# Nanobody design against a Roadblock/LAMTOR2 domain

The target was a Roadblock/LAMTOR2 domain-containing protein from Thalassiosirophycidae.

Target sequence: MNAATEVDTAVDPAVTAVASSSTPPTNAELEDTVKRITSHKGVEGVIVMDRRGAVLKSTLSDDQTRAHAGVLADLTARAAQIAQLLNPEDELTYLRMYSKQREVMISPDKDYLLVVMQNSSPSGSGS

Starting nanobody, numbered sequentially along the chain: QVQLQESGGGLVQAGGSLRLSCAKSGRTFSLFVVGWFRQAPGKEREFVAAIGLFSGRTNYADSVKGRFTILRDKGMNTAYLQMNSLEPEDTAVYYCAASLLPHPGGGGYDFWGQGTQVTVSS

Folding the sequences together gives this model.
Amino acid sequence: MNAATEVDTAVDPAVTAVASSSTPPTNAELEDTVKRITSHKGVEGVIVMDRRGAVLKSTLSDDQTRAHAGVLADLTARAAQIAQLLNPEDELTYLRMYSKQREVMISPDKDYLLVVMQNSSPSGSGS
Amino acid sequence: QVQLQESGGGLVQAGGSLRLSCAKSGRTFSLFVVGWFRQAPGKEREFVAAIGLFSGRTNYADSVKGRFTILRDKGMNTAYLQMNSLEPEDTAVYYCAASLLPHPGGGGYDFWGQGTQVTVSS
Repeated sequence: MNAATEVDTAVDPAVTAVASSSTPPTNAELEDTVKRITSHKGVEGVIVMDRRGAVLKSTLSDDQTRAHAGVLADLTARAAQIAQLLNPEDELTYLRMYSKQREVMISPDKDYLLVVMQNSSPSGSGS
Repeated sequence: QVQLQESGGGLVQAGGSLRLSCAKSGRTFSLFVVGWFRQAPGKEREFVAAIGLFSGRTNYADSVKGRFTILRDKGMNTAYLQMNSLEPEDTAVYYCAASLLPHPGGGGYDFWGQGTQVTVSS
């Protein structure tokens, strides 16, 4: 069923306008999201960016944000490619990287990425 | 911002069944966990069940195991709670809650619904 994707530019403009380009998150929505996430124990950083690494909001310093954004966007693009190798209709929904010192979680939205950096030793909860 | 709204509550006889749904409106990033909580009059709010929306992993309070089932609604990025073999002790306001993180831990859930009343008569 690939005919619809190959003719998406010829399809009803209203459908296209709803899905792809209409509204980035507002600044208020971004601030609320970041505030809720930073209230979680162990959260050390939050970045919201587009799929190419252009930053909309970050809790990190400008230098750290710049160092992370492009690399994490590239990582996410490669992970999404891997998901589609097994099934072209598949879609990356969530990426999690655990290292000795921290966890990086990347939650792709349609056009945006939510990146959360957490301490890998949050106090004692087992889950 | 995101609003959660429960539905499906009501009055039911002991031994009966209800299905609670959690509707999401507003824009947000994908939810990772949906949980159900309940609060009876004069008591503290208590955990009932939770499900990871991507993993499918479930967790239940001991008091509802075997009677309640939490199920994903992948298309709506939410969950619903099937409650069977209801007992008068299940009478409470039931709340859905959701998290943007896979481990809602000490930070808790990010969004809460307004609640729906479930009343189980003997």

All structures and binding changes described here were predicted by computation, not observed in experiments.

## Ser99Asn/His103Asn

In the binder's CDR3, Ser99 grazed target His40, while His103 lay against target Arg96 and hydrogen-bonded to it. Compared with the starting design, the predicted outcome was a large loss.

The mutant could not be placed reliably on the target. Asparagine can hydrogen-bond but lacks histidine's ring, which may have mattered beside Arg96, though either change could have been responsible.

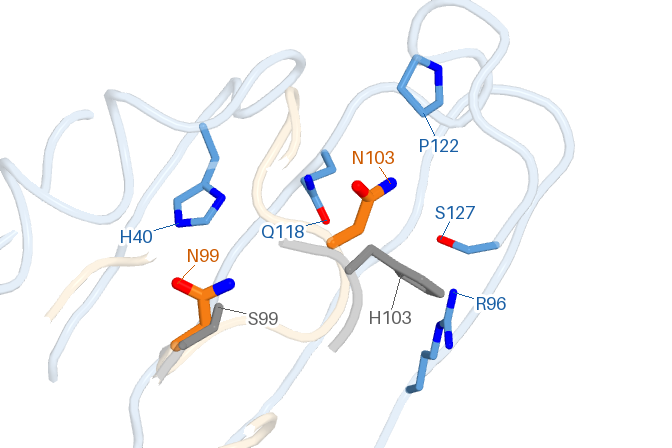
Ser99Asn/His103Asn laid onto the earlier pose near target His40 and Arg96, with old side chains gray, new ones orange and target residues blue. The close-ups each come from a single predicted structure, whose polar contacts are dashed; a bond that most other predictions lack is treated as absent in the text.

## Phe29Lys/Arg57Leu

Phe29, in CDR1, sat among target Thr33, Val48, Asp109, Tyr112 and Leu114. Arg57, in CDR2, had no lasting contact. With these changes, the binder was predicted to bind far less readily than the working design, still the starting sequence.

No dependable pose emerged. The likelier cause was Lys29, which brought a charge to a largely nonpolar pocket.

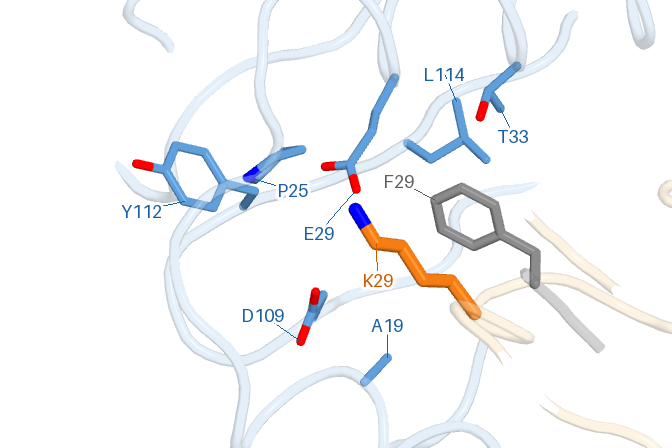
Phe29Lys with target Thr33, Asp109, Tyr112 and Leu114.

## Phe29Tyr/Asp110Met

Here the same pocket-bound Phe29 gained a hydroxyl. Asp110, in CDR3, had touched and hydrogen-bonded to target Arg36 and His40. This mutant's predicted hold was firmer, and it became the working design.

The binder repositioned, with Tyr29 against target Ser107, Asp109 and Leu114. Met110 kept the backbone hydrogen bond to Arg36 and lay along target Ile37 and His40, although binder Leu100 left Ile37. Nearby, binder Arg27 and Thr28 engaged Asp109. Methionine's flexible, nonpolar chain plausibly suited the surface around Ile37, but its contribution was not isolated.

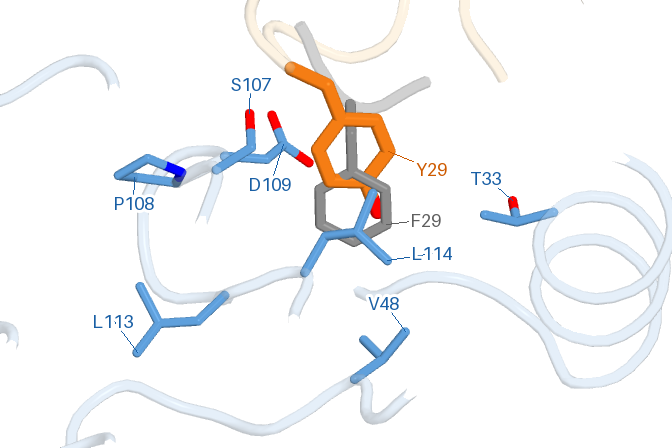
Phe29Tyr with target Ser107, Asp109 and Leu114.

## Ser30Lys/Phe111Trp

Ser30, in CDR1, touched target Tyr94 and hydrogen-bonded to Ser107 and the backbone of Thr93. Phe111, in CDR3, rested on target Arg36. Against the working design, the pair was predicted to make a much poorer binder.

The binding arrangement was left uncertain. Both side chains grew, so crowding was possible, but there were no contacts to confirm it.

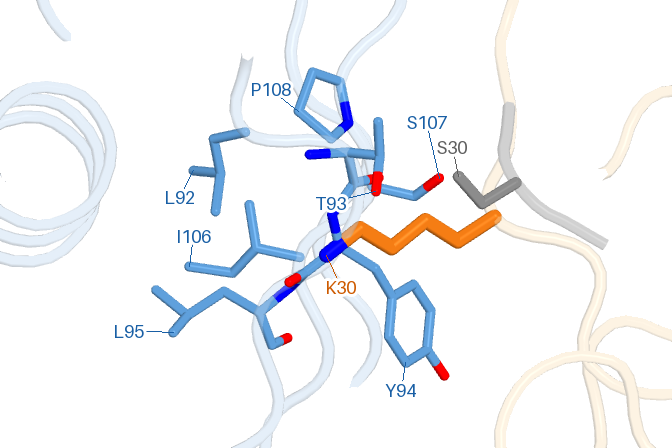
Ser30Lys laid onto the earlier pose near target Thr93, Tyr94 and Ser107.

## Tyr29Phe/Ser30Lys/Phe32Leu

All these changes fell in CDR1. Tyr29 had touched target Ser107, Asp109 and Leu114, Ser30 had bonded to Thr93 and Ser107, and Phe32 had leaned on Tyr94 and Arg96. The computed outcome relative to the working design was a gain, and all three were carried forward.

In an adjusted pose, Phe29 settled among target Thr33, Val48 and Leu114. Lys30 hydrogen-bonded to the backbones of target Thr93 and Pro108, and through its own backbone to Asp109. Leu32 kept Tyr94, and binder Leu100 met target Ile37 and Leu114. Since lysine had also appeared in the preceding loss, its value probably depended on the other changes, perhaps on smaller neighbors making room.

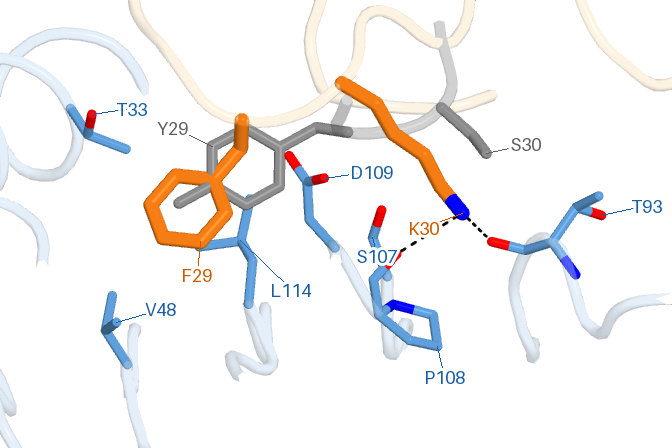
Tyr29Phe/Ser30Lys with target Thr33, Val48, Thr93, Pro108 and Leu114.

## Phe29Tyr/Leu32Ser

Phe29 lay against target Thr33, Val48 and Leu114, and Leu32 against target Tyr94. Carrying these changes, the binder was expected to bind much less readily than the working design.

The prediction did not settle on a pose. Serine offers little surface to Tyr94. Tyrosine at 29 had been tolerated beside Ser30 and Phe32, so any harm from it here presumably depended on context.

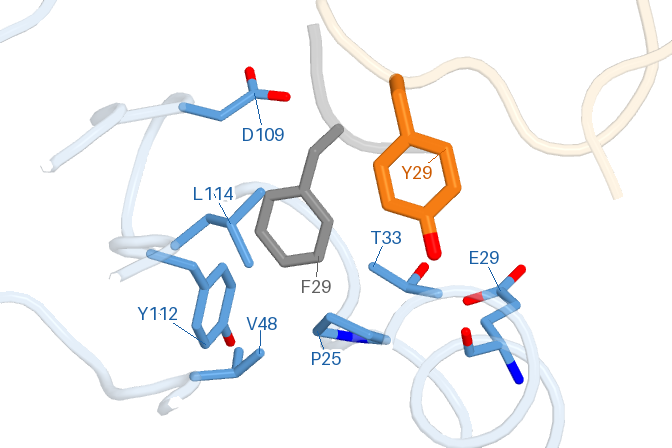
Phe29Tyr laid onto the earlier pose near target Thr33, Val48 and Leu114.

## Pro104Leu/Phe111Trp

In CDR3, Pro104 only brushed target His40, and Phe111 rested on target Arg36. Judged against the working design, the modelled hold was firmer, and both changes were kept.

Trp111 stayed on Arg36, while Leu104 found no consistent partner. Binder His103 added a hydrogen bond to target Glu103 but packed less against Arg96, and binder Met110 replaced Leu101 in contact with His40. The broader indole may have covered the arginine better, or removing proline may have let the loop relax. Evidently tryptophan, present in an earlier loss, could be accommodated.

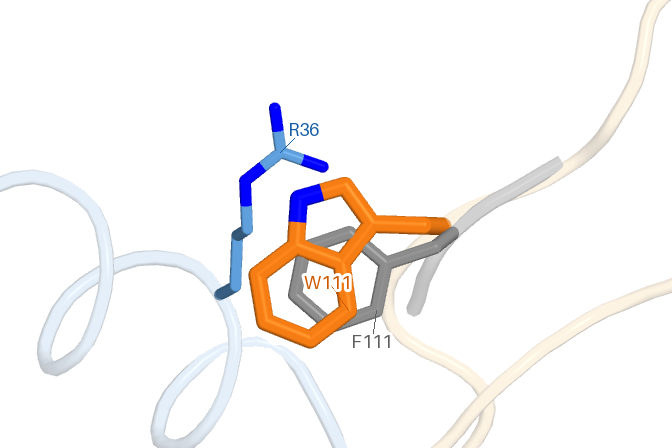
Phe111Trp with target Arg36.

## Phe54Leu/His103Trp/Met110Ser

Phe54, in CDR2, touched target Thr93. His103 hydrogen-bonded to target Arg96 and Glu103, and Met110 spanned target Arg36, Ile37 and His40. The changes were predicted to leave a poorer binder than the working design, which was retained.

The binder moved, and its Phe29 lost target Leu114. Leu54 still met Thr93, but Trp103 lay against target Gln118 without histidine's bonds, and Ser110 reached only Arg36. A new backbone bond from binder Gly108 to His40 apparently did not compensate.

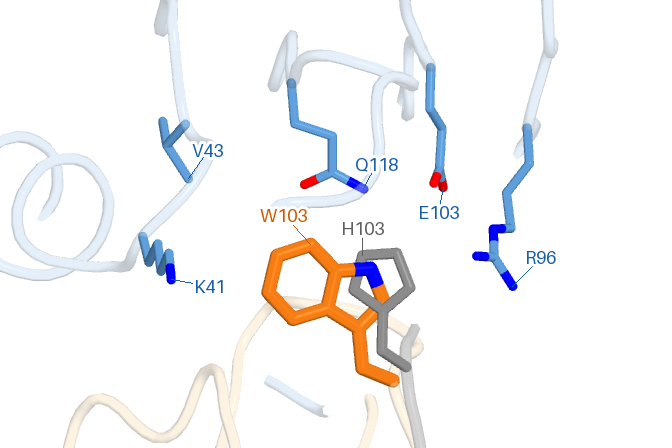
His103Trp with target Arg96, Glu103 and Gln118.

## Arg27Tyr/Leu100Lys/Met110Gln

Arg27, in CDR1, formed a salt bridge with target Glu29 and hydrogen-bonded to the backbones of Thr23 and Pro24. Leu100 touched target Ile37 and Leu114, and Met110 covered Arg36, Ile37 and His40. Relative to the working design, the predicted result was a loss.

Tyr27 merely skimmed target Glu29 and Asp109. Lys100 and Gln110 preserved the old contacts, adding target Thr33 and a hydrogen bond to His40 respectively, but binder Phe29 lost target Val48 and Leu114. The missing salt bridge and the charge beside nonpolar residues were both plausible costs.

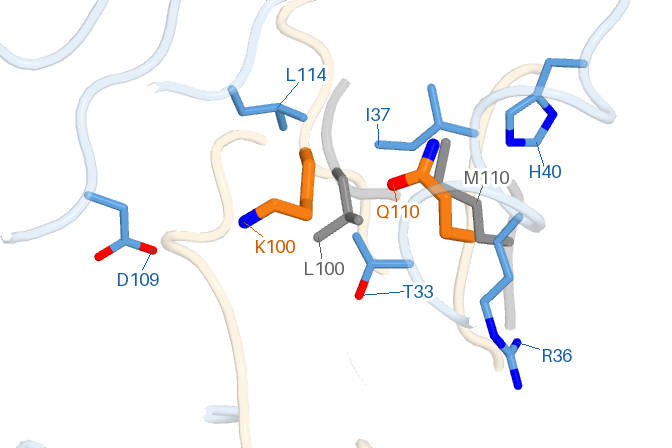
Leu100Lys/Met110Gln with target Arg36, Ile37, His40 and Leu114.

## Arg27Lys/Leu100Ile

These conservative changes replaced Arg27, bonded to target Thr23, Pro24 and Glu29, and Leu100, lying on target Ile37 and Leu114. The binder was now predicted to bind less readily than the working design.

The pose moved. Ile100 kept both partners, whereas Lys27 had no stable contact. This suggested that positive charge alone was insufficient, and that arginine's branched, hydrogen-bonding head mattered.

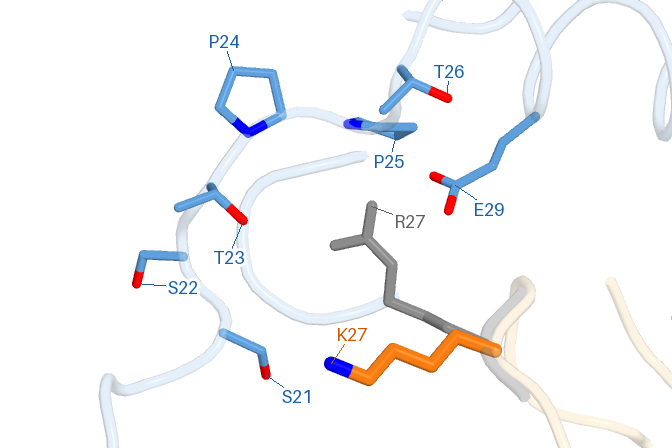
Arg27Lys with target Thr23, Pro24 and Glu29.

## Phe29Gly/Lys30Leu/Leu32Tyr

By now Phe29 contacted target Leu30, Thr33, Val48, Asp109 and Leu114. Lys30 bonded to target Thr93, Pro108 and Asp109, and Leu32 touched target Tyr94 and Met105. The mutant's computed hold was far looser than the working design's.

No trustworthy complex was obtained. Glycine would leave the pocket empty and leucine cannot make lysine's side-chain hydrogen bonds, so either could have explained the result, apart from any effect of Tyr32.

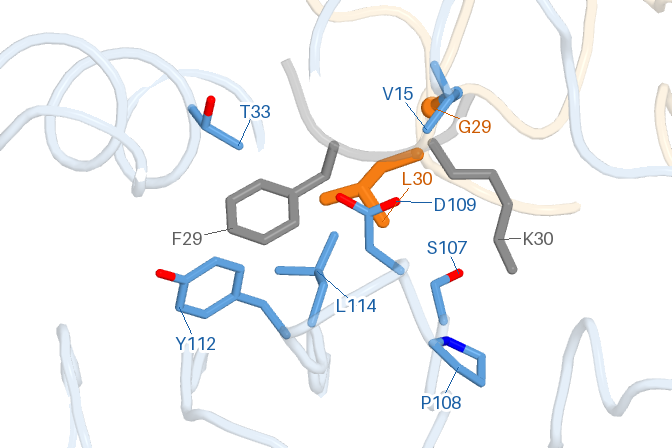
Phe29Gly/Lys30Leu with target Thr33, Pro108, Asp109 and Leu114.

## His103Thr/Met110Leu

His103 linked target Arg96 and Glu103, while Met110 lay along target Arg36, Ile37 and His40. Against the working design, this pair was expected to give a poorer binder.

Thr103 only glanced target Ser125, and Leu110 kept Arg36 and Ile37 but missed His40. Shorter reach probably counted at both sites. Farther away, binder Arg27 lost its bonds to the target backbone and binder Phe29 left target Thr33.

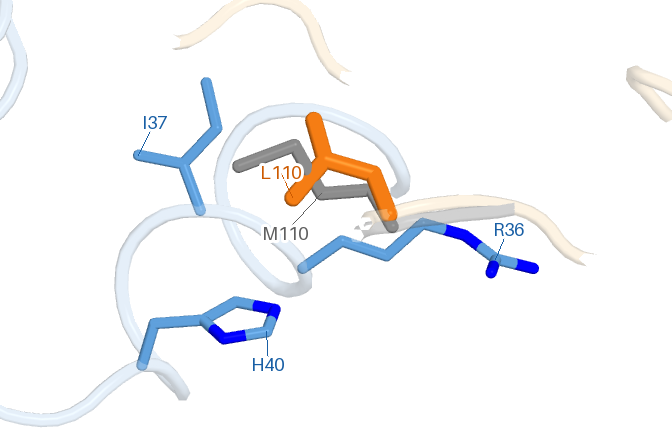
Met110Leu near target Arg36, Ile37 and His40, with the old binder laid onto the new pose.

## Lys30Leu/Leu100Lys/Gly108Arg

Lys30 bonded to the backbones of target Thr93 and Pro108, Leu100 covered target Ile37 and Leu114, and Gly108, in CDR3, grazed target His40. With the working design as reference, the modelled outcome was a large loss.

The mutant had no well-defined placement. Lys100 had earlier been compatible with a pose, so suspicion fell more on the lost Lys30 bonds or the bulky, charged Arg108.

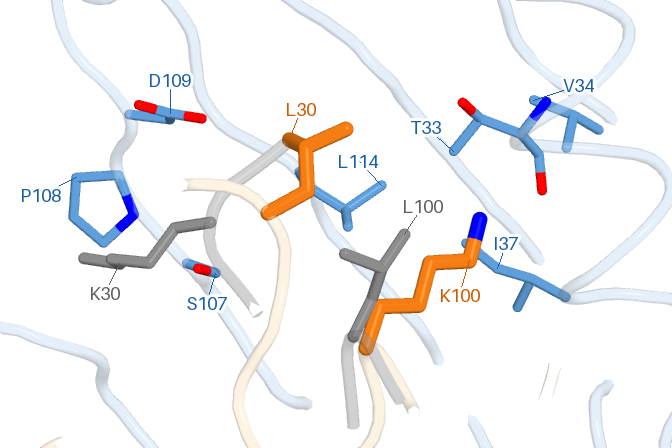
Lys30Leu/Leu100Lys laid onto the earlier pose near target Ile37, Pro108 and Leu114.

## Leu101Tyr/Pro102Ala/Gly108Trp

In CDR3, Leu101 touched target Val116, Pro102 nestled against target Tyr94, Arg96 and Met105, and Gly108 brushed target His40. So changed, the binder was predicted to bind less readily than the working design.

Tyr101 added target Ile37 and Met105, Ala102 kept Tyr94 and bonded through its backbone to Arg96, and Trp108 rested on His40. However, binder His103 lost its bonds to target Arg96 and Glu103, and binder Met110 lost His40. The new contacts seemed to come at the expense of more useful ones.

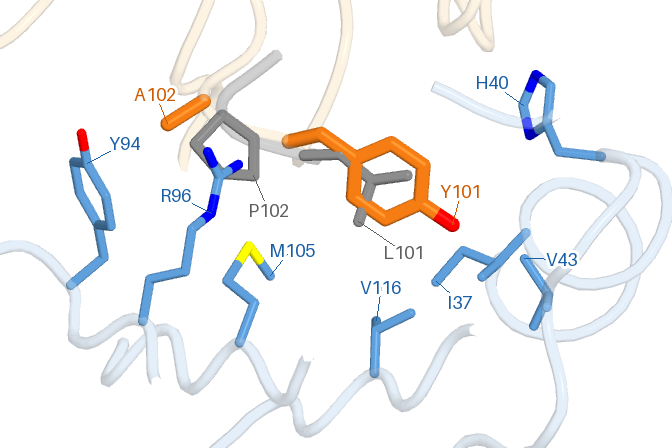
Leu101Tyr/Pro102Ala with target Ile37, Tyr94, Arg96, Met105 and Val116.

## Lys30Asp/Leu32Ile/Leu101Thr

Lys30 bonded to target Thr93, Pro108 and Asp109, Leu32 met target Tyr94 and Met105, and Leu101 met target Val116. Beside the working design, this mutant's predicted hold was much looser.

Its position on the target was unresolved. Aspartate cannot donate hydrogen bonds to backbone carbonyls as lysine does, and Asp109 might have repelled it, though the other changes could also have contributed.

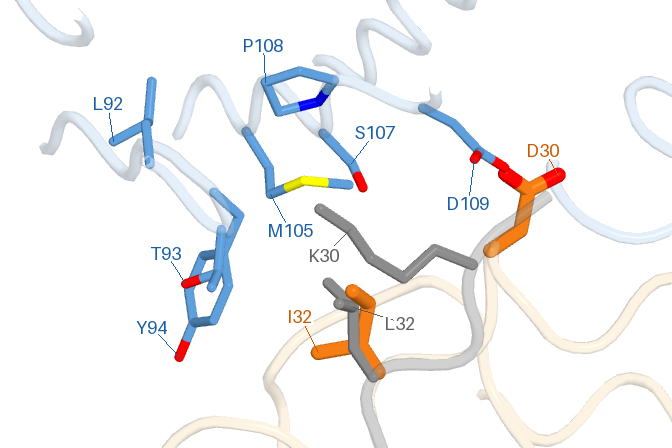
Lys30Asp/Leu32Ile laid onto the earlier pose near target Thr93, Tyr94, Met105 and Asp109.

## Thr28Asn/Lys30Asn/Leu100Tyr

Thr28, in CDR1, lightly touched target Thr33 and Asp109. Lys30 bridged target Thr93 and Pro108, and Leu100 lay on target Ile37 and Leu114. These changes were predicted to leave a far poorer binder than the working design.

Asn28 still skimmed Asp109, Asn30 bonded to Thr93 and Ser107 but not Pro108, and Tyr100 kept leucine's partners. Yet the binder shifted, and its Phe29 left target Leu30, Thr33 and Val48 for Leu113. The shorter Asn30 or bulkier Tyr100 may have dislodged the ring from its pocket.

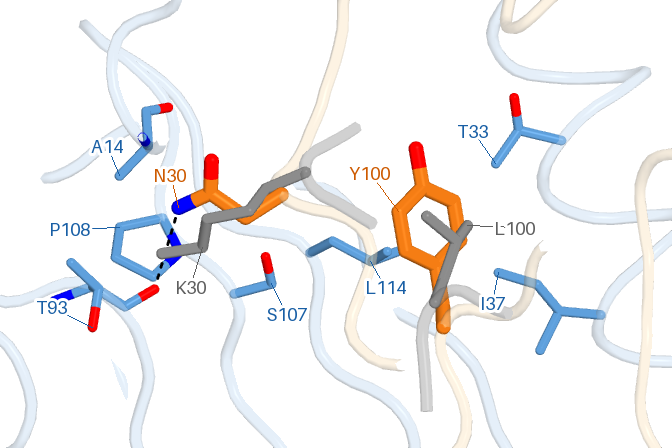
Lys30Asn/Leu100Tyr with target Ile37, Thr93, Ser107, Pro108 and Leu114.

## The final design and what the target favored

The best design was the Pro104Leu/Phe111Trp mutant, which differed from the start by Ser30Lys/Phe32Leu/Pro104Leu/Asp110Met/Phe111Trp. It had a confidently modelled interface and was predicted to bind far better than the starting nanobody.

Final sequence: QVQLQESGGGLVQAGGSLRLSCAKSGRTFKLLVVGWFRQAPGKEREFVAAIGLFSGRTNYADSVKGRFTILRDKGMNTAYLQMNSLEPEDTAVYYCAASLLPHLGGGGYMWWGQGTQVTVSS

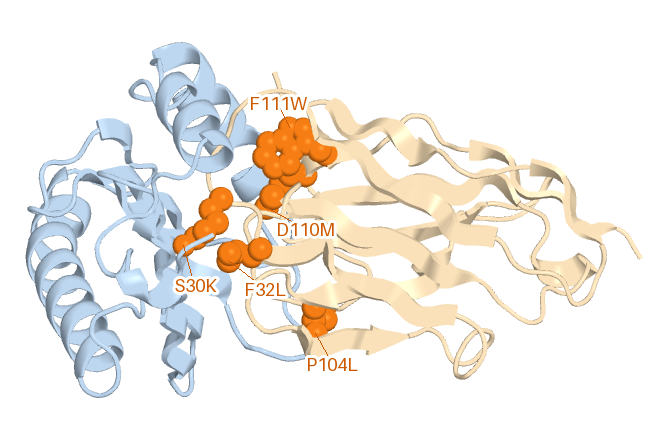
The whole final complex, with the target pale blue, the binder pale orange and side chains that differ from the start as orange spheres.

Because changes always came in groups, the preferences at single positions remained inferences. In CDR1, the predictions favored phenylalanine at 29, seated among target Leu30, Thr33, Val48 and Leu114. Around it they favored arginine at 27 for target Glu29 and the nearby backbone, lysine at 30 for the backbones of target Thr93 and Pro108, and leucine at 32 against target Tyr94 and Met105.

In CDR3, they favored leucines at 100 and 101 over target Ile37, Leu114 and Val116, proline at 102 against target Tyr94, Arg96 and Met105, and histidine at 103 bonding to target Arg96 and Glu103. Methionine at 110 and tryptophan at 111, together with leucine at 104, were preferred, the first two covering the target from Arg36 to His40.

The predictions disfavored emptying or charging the pocket around binder position 29, replacing Arg27 or His103, giving up Lys30 once it was established, and swapping Met110 for a shorter side chain. They also weighed against bulky additions that made new contacts while displacing these anchors.